Mutating an antibody Fv against a Megamonas funiformis Panacea domain

The starting design is an antibody Fv set against a Panacea domain-containing protein from Megamonas funiformis. The target sequence may represent just one domain of that protein.

Target: MKYSALDIVHYIITYSCEMNMRITNLRLQKLLYFIQQEYLKDYGKPLFFDDICAWKYGPVVPNVYYIYSGYGGLPILNKYESNLPNEIKKIY

Starting design: VH: EVQLVESGGGLVQPGGSLRLSCAASGFTLSNAIMHWVRQAPGKGLEWVAYIMVDADYTSYADSVKGRFTISADTSKNTAYLQMNSLRAEDTAVYYCARLEKSLTPGGTPYLQYWGQGTLVTVSS VL: DIQMTQSPSSLSASVGDRVTITCRASQSIYNYLAWYQQKPGKAPKLLIYSASTLQSGVPSRFSGSRSGTDFTLTISSLQPEDFATYYCQQLYNSSSATFGQGTKVEIK

Predicted complex (target, then binder):
Amino acid sequence: MKYSALDIVHYIITYSCEMNMRITNLRLQKLLYFIQQEYLKDYGKPLFFDDICAWKYGPVVPNVYYIYSGYGGLPILNKYESNLPNEIKKIY
Amino acid sequence: EVQLVESGGGLVQPGGSLRLSCAASGFTLSNAIMHWVRQAPGKGLEWVAYIMVDADYTSYADSVKGRFTISADTSKNTAYLQMNSLRAEDTAVYYCARLEKSLTPGGTPYLQYWGQGTLVTVSS
Amino acid sequence: DIQMTQSPSSLSASVGDRVTITCRASQSIYNYLAWYQQKPGKAPKLLIYSASTLQSGVPSRFSGSRSGTDFTLTISSLQPEDFATYYCQQLYNSSSATFGQGTKVEIK
């Protein structure tokens, strides 16, 4: 079963909100990059199927960037349903 | 008032090229995400491509990848669809549309503003 | 790719009828779904976004709902101006923004 970057993002944002941690669009992009790289190292395959693109200020998943672009540099505050297995949740 | 006006459609032979224009008014294209959606006669809607103008990032449907190029000229406030190596199955009304998203928590995207469409006919 | 299976492909109904149109996504798309109305010779018009949020200016007889990967557009009491073709669209996957195949609502 393949995950989208948005599946991971929904979990990250929900977890960060519940833990009173600030997360911005830029930090989210950096986290997606590191999570994908760590998963590739550990399992030899990508965690999510979305492309990570090299933009001027770092790696970006375009769909995720777009969805949260309205926040600018402000913290993203939301809670989403999550269907990620506990094994995947531990990576964050 | 947001308005989108497509132009550039017409009759073309297979293997030919056309460039469609989407002239925007009532907003500045530079921060927009623009889509092209087509509809073959008597058929449903088919997404073709989008551009995030600010990032100059593009994405294409598999059916047109390598043949079509979406672009924007912010100085003319106009988006374009360059269509090369046209095939009969590309015959359709082509719409441009501006993507919106709600700013409320958990807001999702949608196509709010649409042009009137321009007809492209690819026929011998 | 995410496939949107829309049903029925067409239906006949009378003014005043309750009409239900469904879309099923081939995977979870959460609430990243929009509904559009299209009349002959016209561009599509947004009715509902985020699965269930009614666009400003759209009559309250239109409603949307979600159950898992199943999405429903309901017209509670069909009016003469509602005879049109309706499309769902998923906007979850940025590399493809797929539409359902459409549902034509015709006068009985």
């Amino acid at each position: 079963m393949k995950y989208s970057a948005l599946d991971i993002v929904h979990y990250i944002i929900t977890y960060s909100c519940e833990m009173n941690m600030r997360i911005t669009n830029l930090r989210l992009q950096k986290l997606l990059y590191f999570i994908q790289q760590e998963y590739l190292k550990d399992y030899g395959k990508p965690l999510f199927f979305d492309d990570i693109c090299a933009w001027k200020y770092g790696p970006v998943v375009p769909n995720v960037y777009y969805i949260y672009s309205g926040y600018g540099g402000l913290p993203i505050l939301n809670k989403y349903e999550s269907n990620l297995p506990n094994e995947i949740k531990k990576i964050y | 008032e947001v308005q989108l006006v497509e132009s550039g459609g017409g009759l073309v032979q297979p293997g030919g090229s056309l460039r469609l224009s989407c002239a925007a008014s009532g907003f500045t294209l530079s921060n927009a995400i623009m889509h092209w959606v087509r509809q073959a006669p008597g058929k449903g809607l088919e997404w073709v491509a989008y551009i995030m103008v600010d990032a100059d990032y593009t994405s294409y449907a598999d059916s047109v990848k390598g043949r079509f190029t979406i672009s924007a000229d912010t100085s003319k406030n106009t988006a374009y669809l360059q269509m090369n190596s046209l095939r009969a199955e590309d015959t359709a009304v082509y719409y441009c549309a501006r993507l919106e998203k709600s700013l409320t928590p958990g807001g999702t995207p949608y196509l709010q503003y649409w042009g009137q469409g321009t007809l492209v006919t690819v026929s011998s | 790719d995410i496939q949107m299976t829309q049903s029925p492909s067409s239906l006949s109904a009378s003014v005043g009828d309750r009409v239900t149109i469904t879309c099923r996504a081939s995977q979870s798309i959460y609430n990243y779904l929009a509904w559009y109305q299209q009349k002959p010779g016209k561009a599509p018009k947004l009715l509902i976004y985020s699965a269930s949020t009614l666009q400003s200016g759209v009559p309250s007889r239109f409603s949307g709902s979600r159950s898992g990967t199943d999405f429903t557009l309901t017209i509670s009491s069909l009016q003469p101006e509602d005879f049109a073709t309706y499309y769902c669209q998923q906007l979850y996957n940025s590399s493809s923004a797929t539409f359902g195949q459409g549902t034509k609502v015709e006068i009985k």

Antibody residues carry H: for heavy or L: for light and are numbered sequentially along each chain; residues without a prefix are the target's. All structures and binding effects here are computed rather than measured, and they could be wrong.

The Fv sits across the target's helical stretch from P62 to Y71. H:I33, H:M52, H:L99 and H:K101 gather around Y66, while H:A55 and H:Y57 reach W55, C53 and P62. The light chain covers a second helical patch, L6, D7 and H10, with L:Y30, L:Y32 and L:Y92. Each step mutates the running best and is compared with it.

1. L:S94L changes a CDR-L3 serine that rests against N63. Predicted binding to the target under L:S94L is impaired. The leucine still meets N63 and finds no new partner, so its greasy bulk probably suits this polar spot poorly. The serine stays.

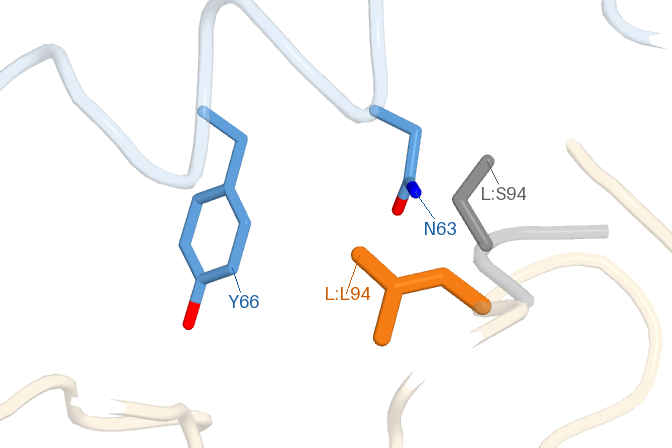
L:S94L with target N63 and Y66; in the close-ups the old side chain is gray, the new one orange and the target's residues blue. Here and below, any dashes link polar atoms that lie close in one sampled model; the text counts only contacts that most of the models share.

2. L:Y30H replaces a CDR-L1 tyrosine that hydrogen-bonds to D7 and lies against H10 and E81. The mutation makes predicted binding about the same. Histidine keeps the H10 and E81 contacts and bonds to H10 instead of D7. L:Y92 gains contact with H10 but loses its bond to S4, and H:K101 loses its bond to S69. One polar ring seems able to stand in for another here. The running best is unchanged.

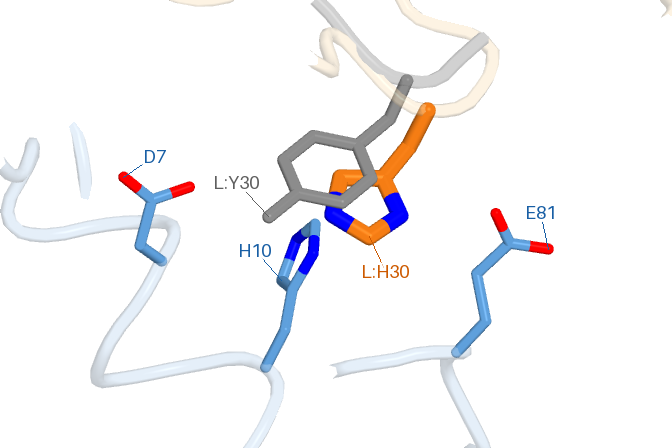
L:Y30H with target D7, H10 and E81.

3. L:Y32H alters another CDR-L1 tyrosine, which nestles against L6, H10 and I67 and hydrogen-bonds to H10. For L:Y32H, the predicted direction of binding is sharply downward. The complex cannot be modelled reliably, so there are no new contacts to read. The tyrosine bridges both helical patches, and a shorter, more polar ring probably cannot do the same. L:Y32 stays.

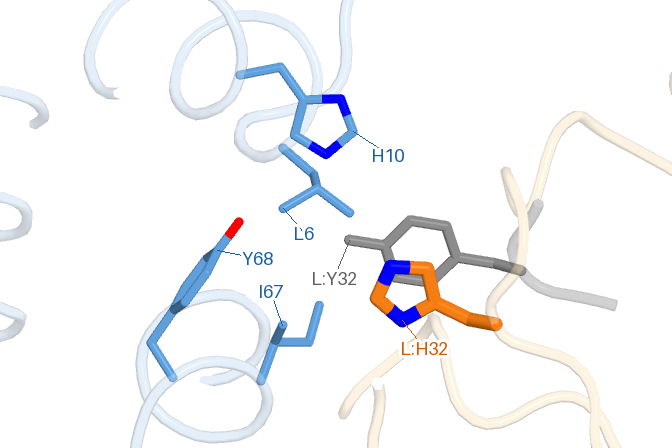
L:Y32H with target L6, H10, I67 and Y68.

4. L:S94I returns to the serine beside N63. The computed verdict on L:S94I is reduced binding. Isoleucine touches Y66 and its backbone hydrogen-bonds to N63, yet these contacts bring no net benefit. Together with step 1, this suggests that the position dislikes large aliphatic side chains. The serine is kept.

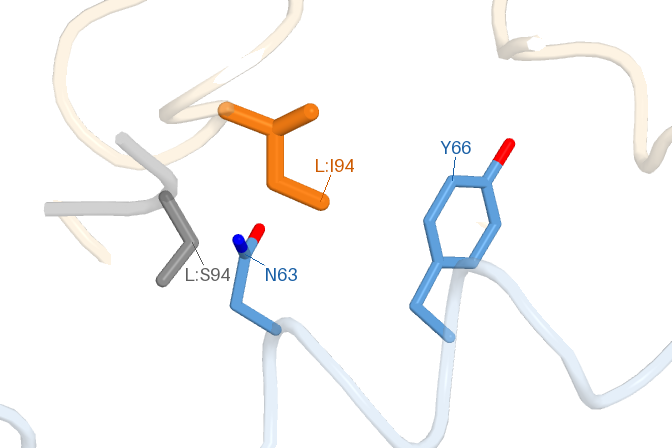
L:S94I with target N63 and Y66.

5. H:Y57G removes a CDR-H2 ring that leans on C53 and P62. Predicted binding under H:Y57G is severely impaired, and no dependable placement of the Fv emerges. Aromatic rings stack well on proline, so losing that surface is a likely cause, though glycine may also loosen the loop. The tyrosine stays.

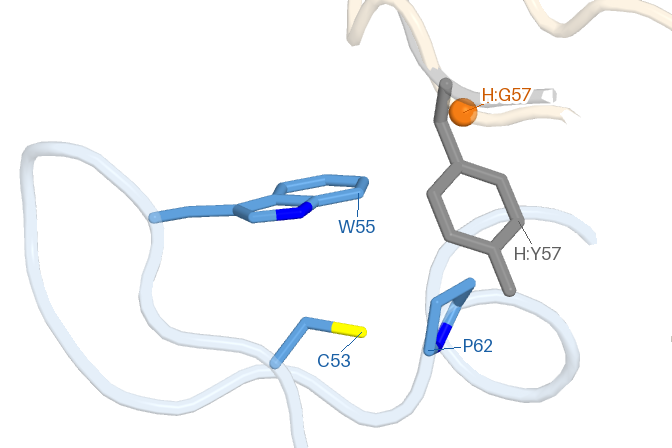
H:Y57G laid onto the earlier design's pose, with target C53, W55 and P62.

6. L:N93Y enlarges a CDR-L3 asparagine that contacts F49. The mutation makes predicted binding stronger. Tyrosine touches F49 too, and the wider changes are elsewhere: H:H35 now hydrogen-bonds to Y66, H:Y50 rests against it, and H:M52 reaches Y65. H:K101 no longer packs against Y66, and L:Y92 loses its bond to the D7 backbone. The gain may come from a reseating of the Fv more than from the new ring itself. L:N93Y enters the running best.

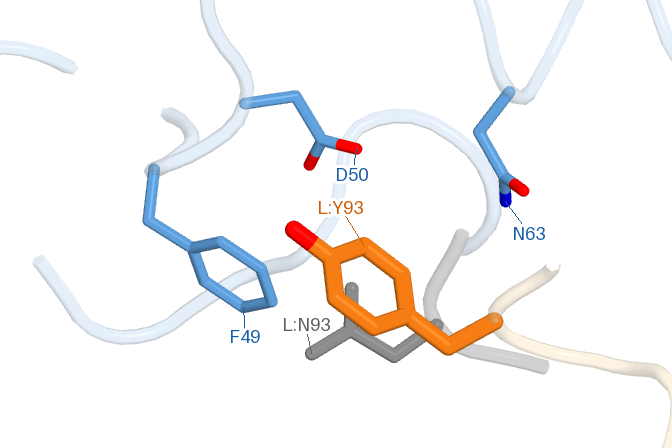
L:N93Y with target F49, D50 and N63.

7. H:S102P changes a CDR-H3 serine with no lasting hold on the target. The predicted shift in binding is essentially none. Proline makes no consistent contact either, and the loop apparently accepts its rigid backbone without benefit. It is not carried forward.

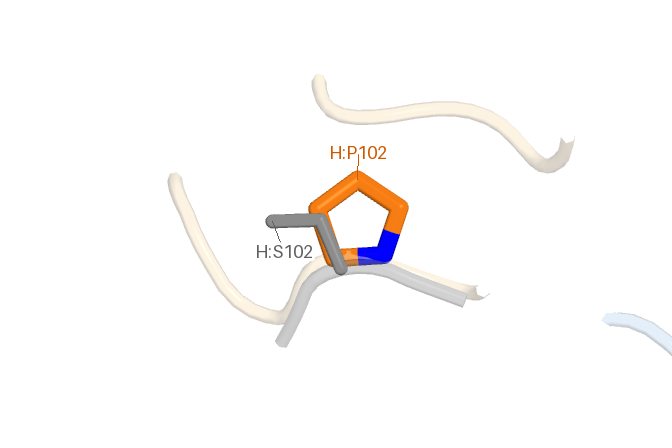
H:S102P, with no target residue close enough to be drawn.

8. H:K101H + L:L91H changes both CDR3 loops. In the running best, the lysine touches I67 and hydrogen-bonds to S69 and the Y66 backbone, while the leucine only grazes Y66 and I67. The computed verdict on the pair is improved binding. H:H101 keeps the lysine's hydrogen bonds and lies against S69 and G70 in place of I67. L:H91 meets Y66 and hydrogen-bonds to it. Histidine offers both a flat face and polar nitrogens, which plausibly suits these sites, but the credit cannot be divided. Both mutations are carried forward.

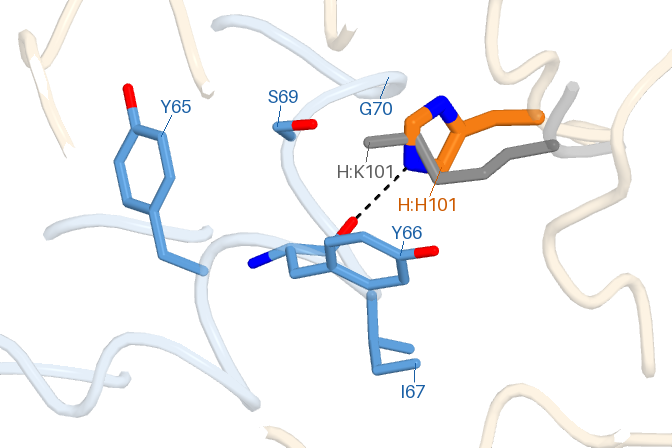
H:K101H with target Y65, Y66, I67, S69 and G70.

9. H:G106T adds a side chain in CDR-H3, where the glycine backbone hydrogen-bonds to N78. Predicted binding under H:G106T is improved. Threonine itself only brushes N78, but its neighbors engage: H:L103 settles against G70, the H:T104 backbone bonds to N78, and H:P105 forms a backbone-to-backbone bond with K79. Threonine allows fewer conformations than glycine and may favor a loop shape that fits this part of the target. It joins the running best.

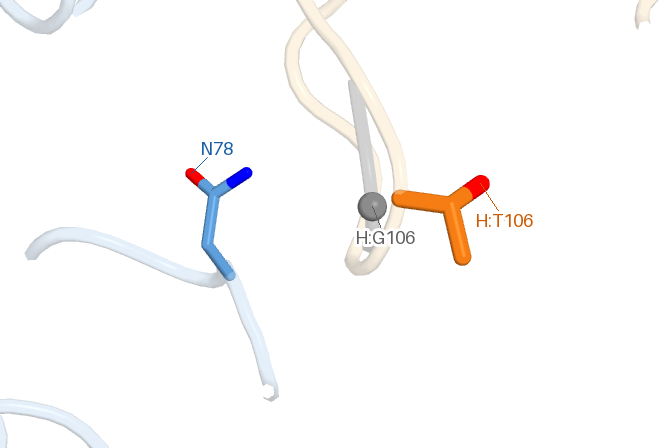
H:G106T with target N78.

10. H:M34L + L:Y93N pairs a CDR-H1 mutation with a reversal of step 6. The methionine has no regular target contact, and the tyrosine by now only skims D50 and N63. The pair makes predicted binding about the same. The leucine stays clear of the target, the asparagine skims N63, and H:T104 loses its bond to N78. Neither position seems to bear much load in this design. Neither mutation is kept.

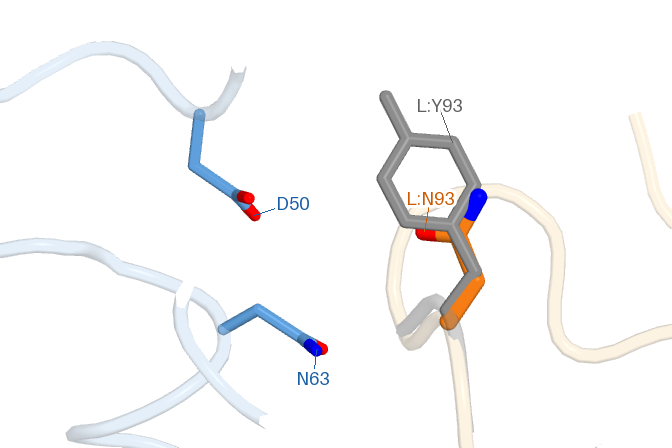
L:Y93N with target D50 and N63.

11. H:L103S shrinks the CDR-H3 leucine that lies over G70 and Y71. The predicted direction of binding is downward. Serine does not hold the target, the H:T104 and H:G107 backbones lose their bonds to N78, and H:H101 stops packing against S69. Glycine leaves an open patch on the helix, and leucine probably covers it while steadying the rest of the loop. The leucine stays.

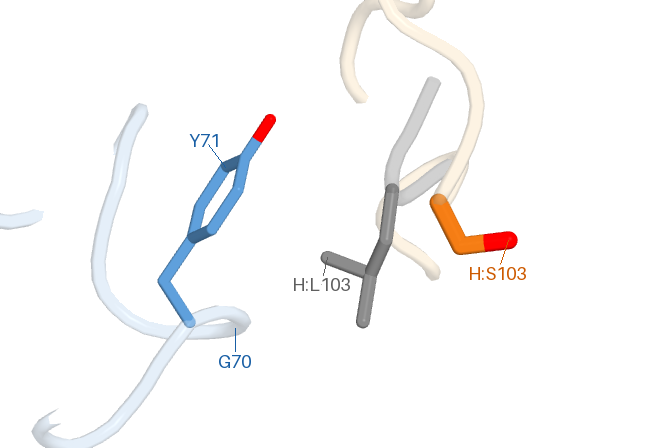
H:L103S with target G70 and Y71.

12. L:H91Y + L:Y93K replaces the histidine bonded to Y66 and the tyrosine at the edge of D50 and N63. The computed verdict on the pair is reduced binding. L:Y91 loses the bond and only grazes I67, while L:K93 brushes N63 and forms no salt bridge with D50. L:Y32 gains contact with L6, but the H:T104 bond to N78 and the H:P105 bond to K79 disappear. Losing the Y66 bond is a plausible cause, although neither mutation is tested alone. Both are dropped.

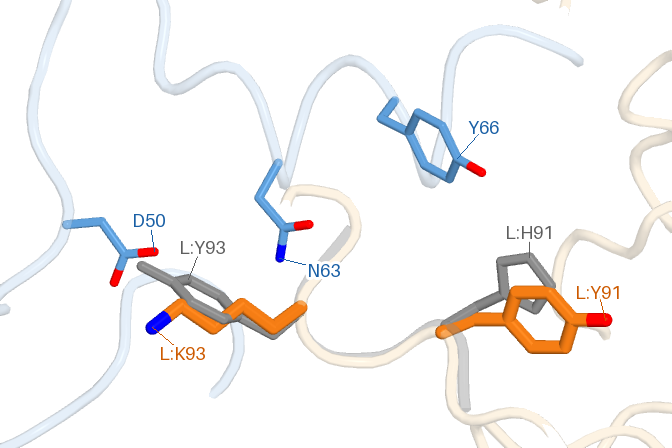
L:H91Y + L:Y93K with target D50, N63 and Y66.

13. H:S102P is tried on the present running best, where the serine still has no stable target contact. Predicted binding under H:S102P is preserved. Proline gains no partner, and H:H101 loses its packing against S69, apparently at little cost. The running best is unchanged.

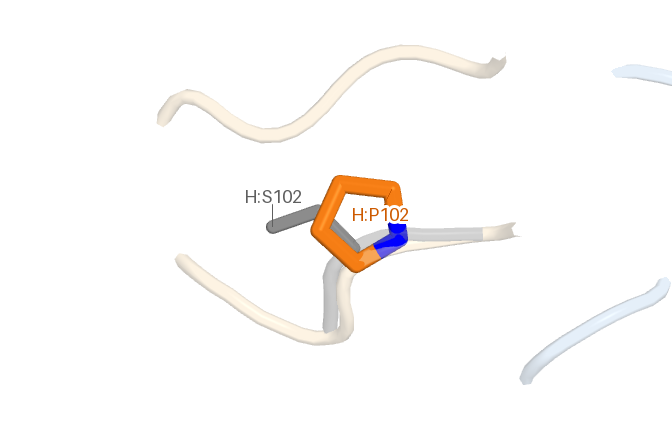
H:S102P, with no target residue near enough to be shown.

14. H:S102P + L:S95A combines that mutation with one in CDR-L3; neither serine engages the target consistently. The pair makes predicted binding much the same. Neither replacement picks up a contact, and H:H101 again loses its packing against S69. Both side chains seem to lie outside the working interface, and the serines remain.

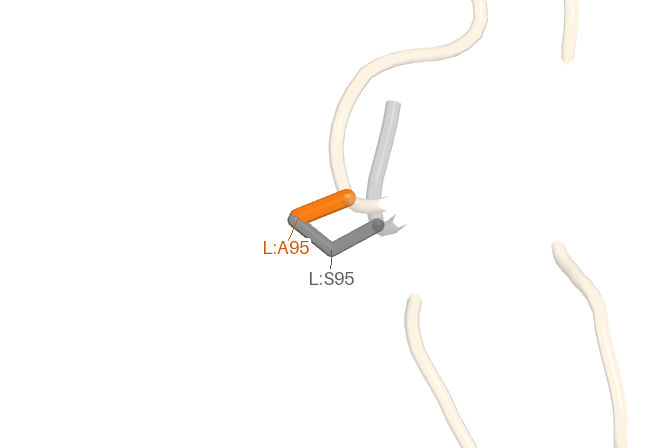
L:S95A, with no target residue close enough to be drawn.

15. L:Y93N, now alone, removes the ring that skims D50 and N63. The predicted change in binding is essentially none. Asparagine grazes N63, L:Y32 gains contact with L6, and H:T104 loses its bond to N78. The advantage seen in step 6 therefore seems to depend on the surrounding design, and the H:T104 bond looks dispensable. The running best keeps the tyrosine.

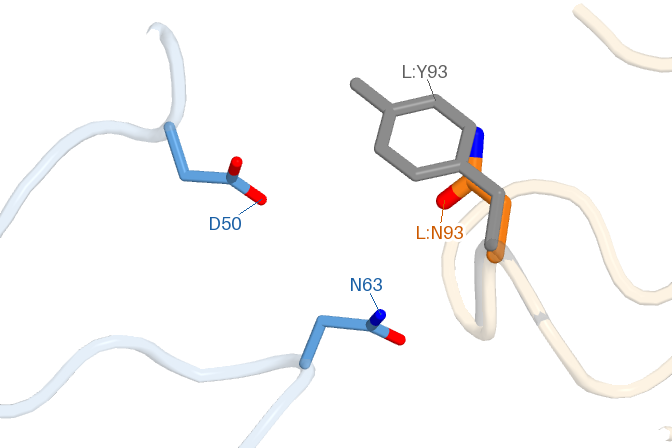
L:Y93N with target D50 and N63.

16. H:L103P revisits the leucine covering G70 and Y71. The computed verdict on H:L103P is reduced binding. Proline makes no lasting contact, and the backbone bonds from H:T104 and H:G107 to N78 and from H:P105 to K79 are lost. Like serine, proline probably lacks the reach to cover the patch, and it may also bend the loop. The leucine stays.

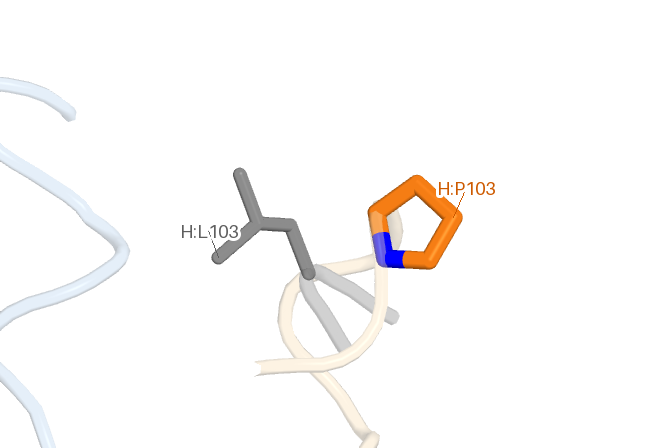
H:L103P, with the old binder laid onto the new pose and no target residue close enough to be drawn.

17. L:S94G strips a serine that now touches Y66 and hydrogen-bonds to N63 through both side chain and backbone. Predicted binding under L:S94G is preserved. Glycine retains only the backbone bond. Set beside leucine and isoleucine on the starting design, this suggests that small size matters more here than the hydroxyl. The running best is unchanged.

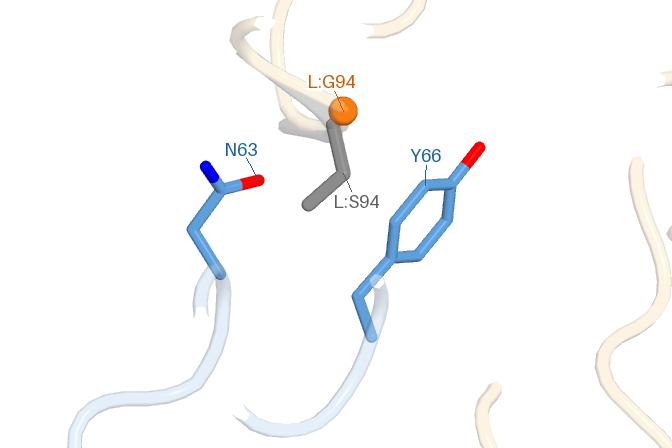
L:S94G with target N63 and Y66.

18. L:Y93D puts an acid in place of the tyrosine bordering D50 and N63. The mutation makes predicted binding about the same. Aspartate just grazes N63, and H:M52 loses contact with P62. The position is probably exposed enough to accept a negative charge despite the nearby D50. The mutation is not kept.

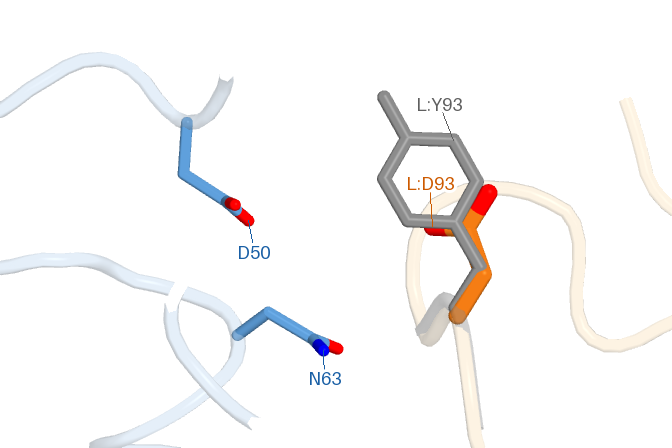
L:Y93D with target D50 and N63.

The overall best is the design from step 9, carrying H:K101H + H:G106T + L:L91H + L:N93Y. It is predicted to bind far better than the start, and its interface is modelled with confidence.

Final design: VH: EVQLVESGGGLVQPGGSLRLSCAASGFTLSNAIMHWVRQAPGKGLEWVAYIMVDADYTSYADSVKGRFTISADTSKNTAYLQMNSLRAEDTAVYYCARLEHSLTPTGTPYLQYWGQGTLVTVSS VL: DIQMTQSPSSLSASVGDRVTITCRASQSIYNYLAWYQQKPGKAPKLLIYSASTLQSGVPSRFSGSRSGTDFTLTISSLQPEDFATYYCQQHYYSSSATFGQGTKVEIK

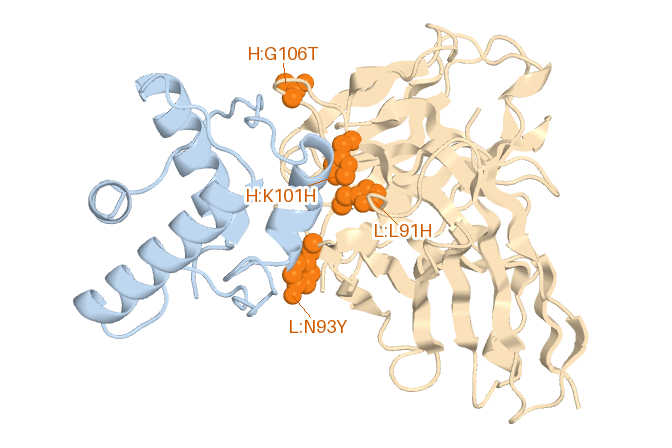
The whole final complex, with the target pale blue, the binder pale orange and the side chains that differ from the start as orange spheres.

The predictions favor a binder that encloses Y66, with nonpolar surface from H:I33, H:Y50, H:M52, H:L99 and H:P109 and hydrogen bonds from H:H35 and L:H91. Histidines at L:91 and H:101 are favored as a pair, the latter bonding to S69 and the Y66 backbone. On either side, the predictions favor large aromatic rings: L:Y32 across H10 and I67, and H:Y57 against W55 and P62. L:Y30 and L:Y92 supply hydrogen bonds around S4 and D7, though histidine also serves at L:30.

In CDR-H3, they favor leucine at H:103 over G70 and Y71, and threonine over glycine at H:106, with the loop backbone running along N78 and K79. L:94 is best kept small beside N63. H:102, L:95 and, in the final design, L:93 tolerate the limited changes tried. The changes to avoid, by these predictions, are shrinking L:Y32 or H:Y57, shortening H:L103, placing a bulky aliphatic residue at L:94, and combining tyrosine at L:91 with lysine at L:93.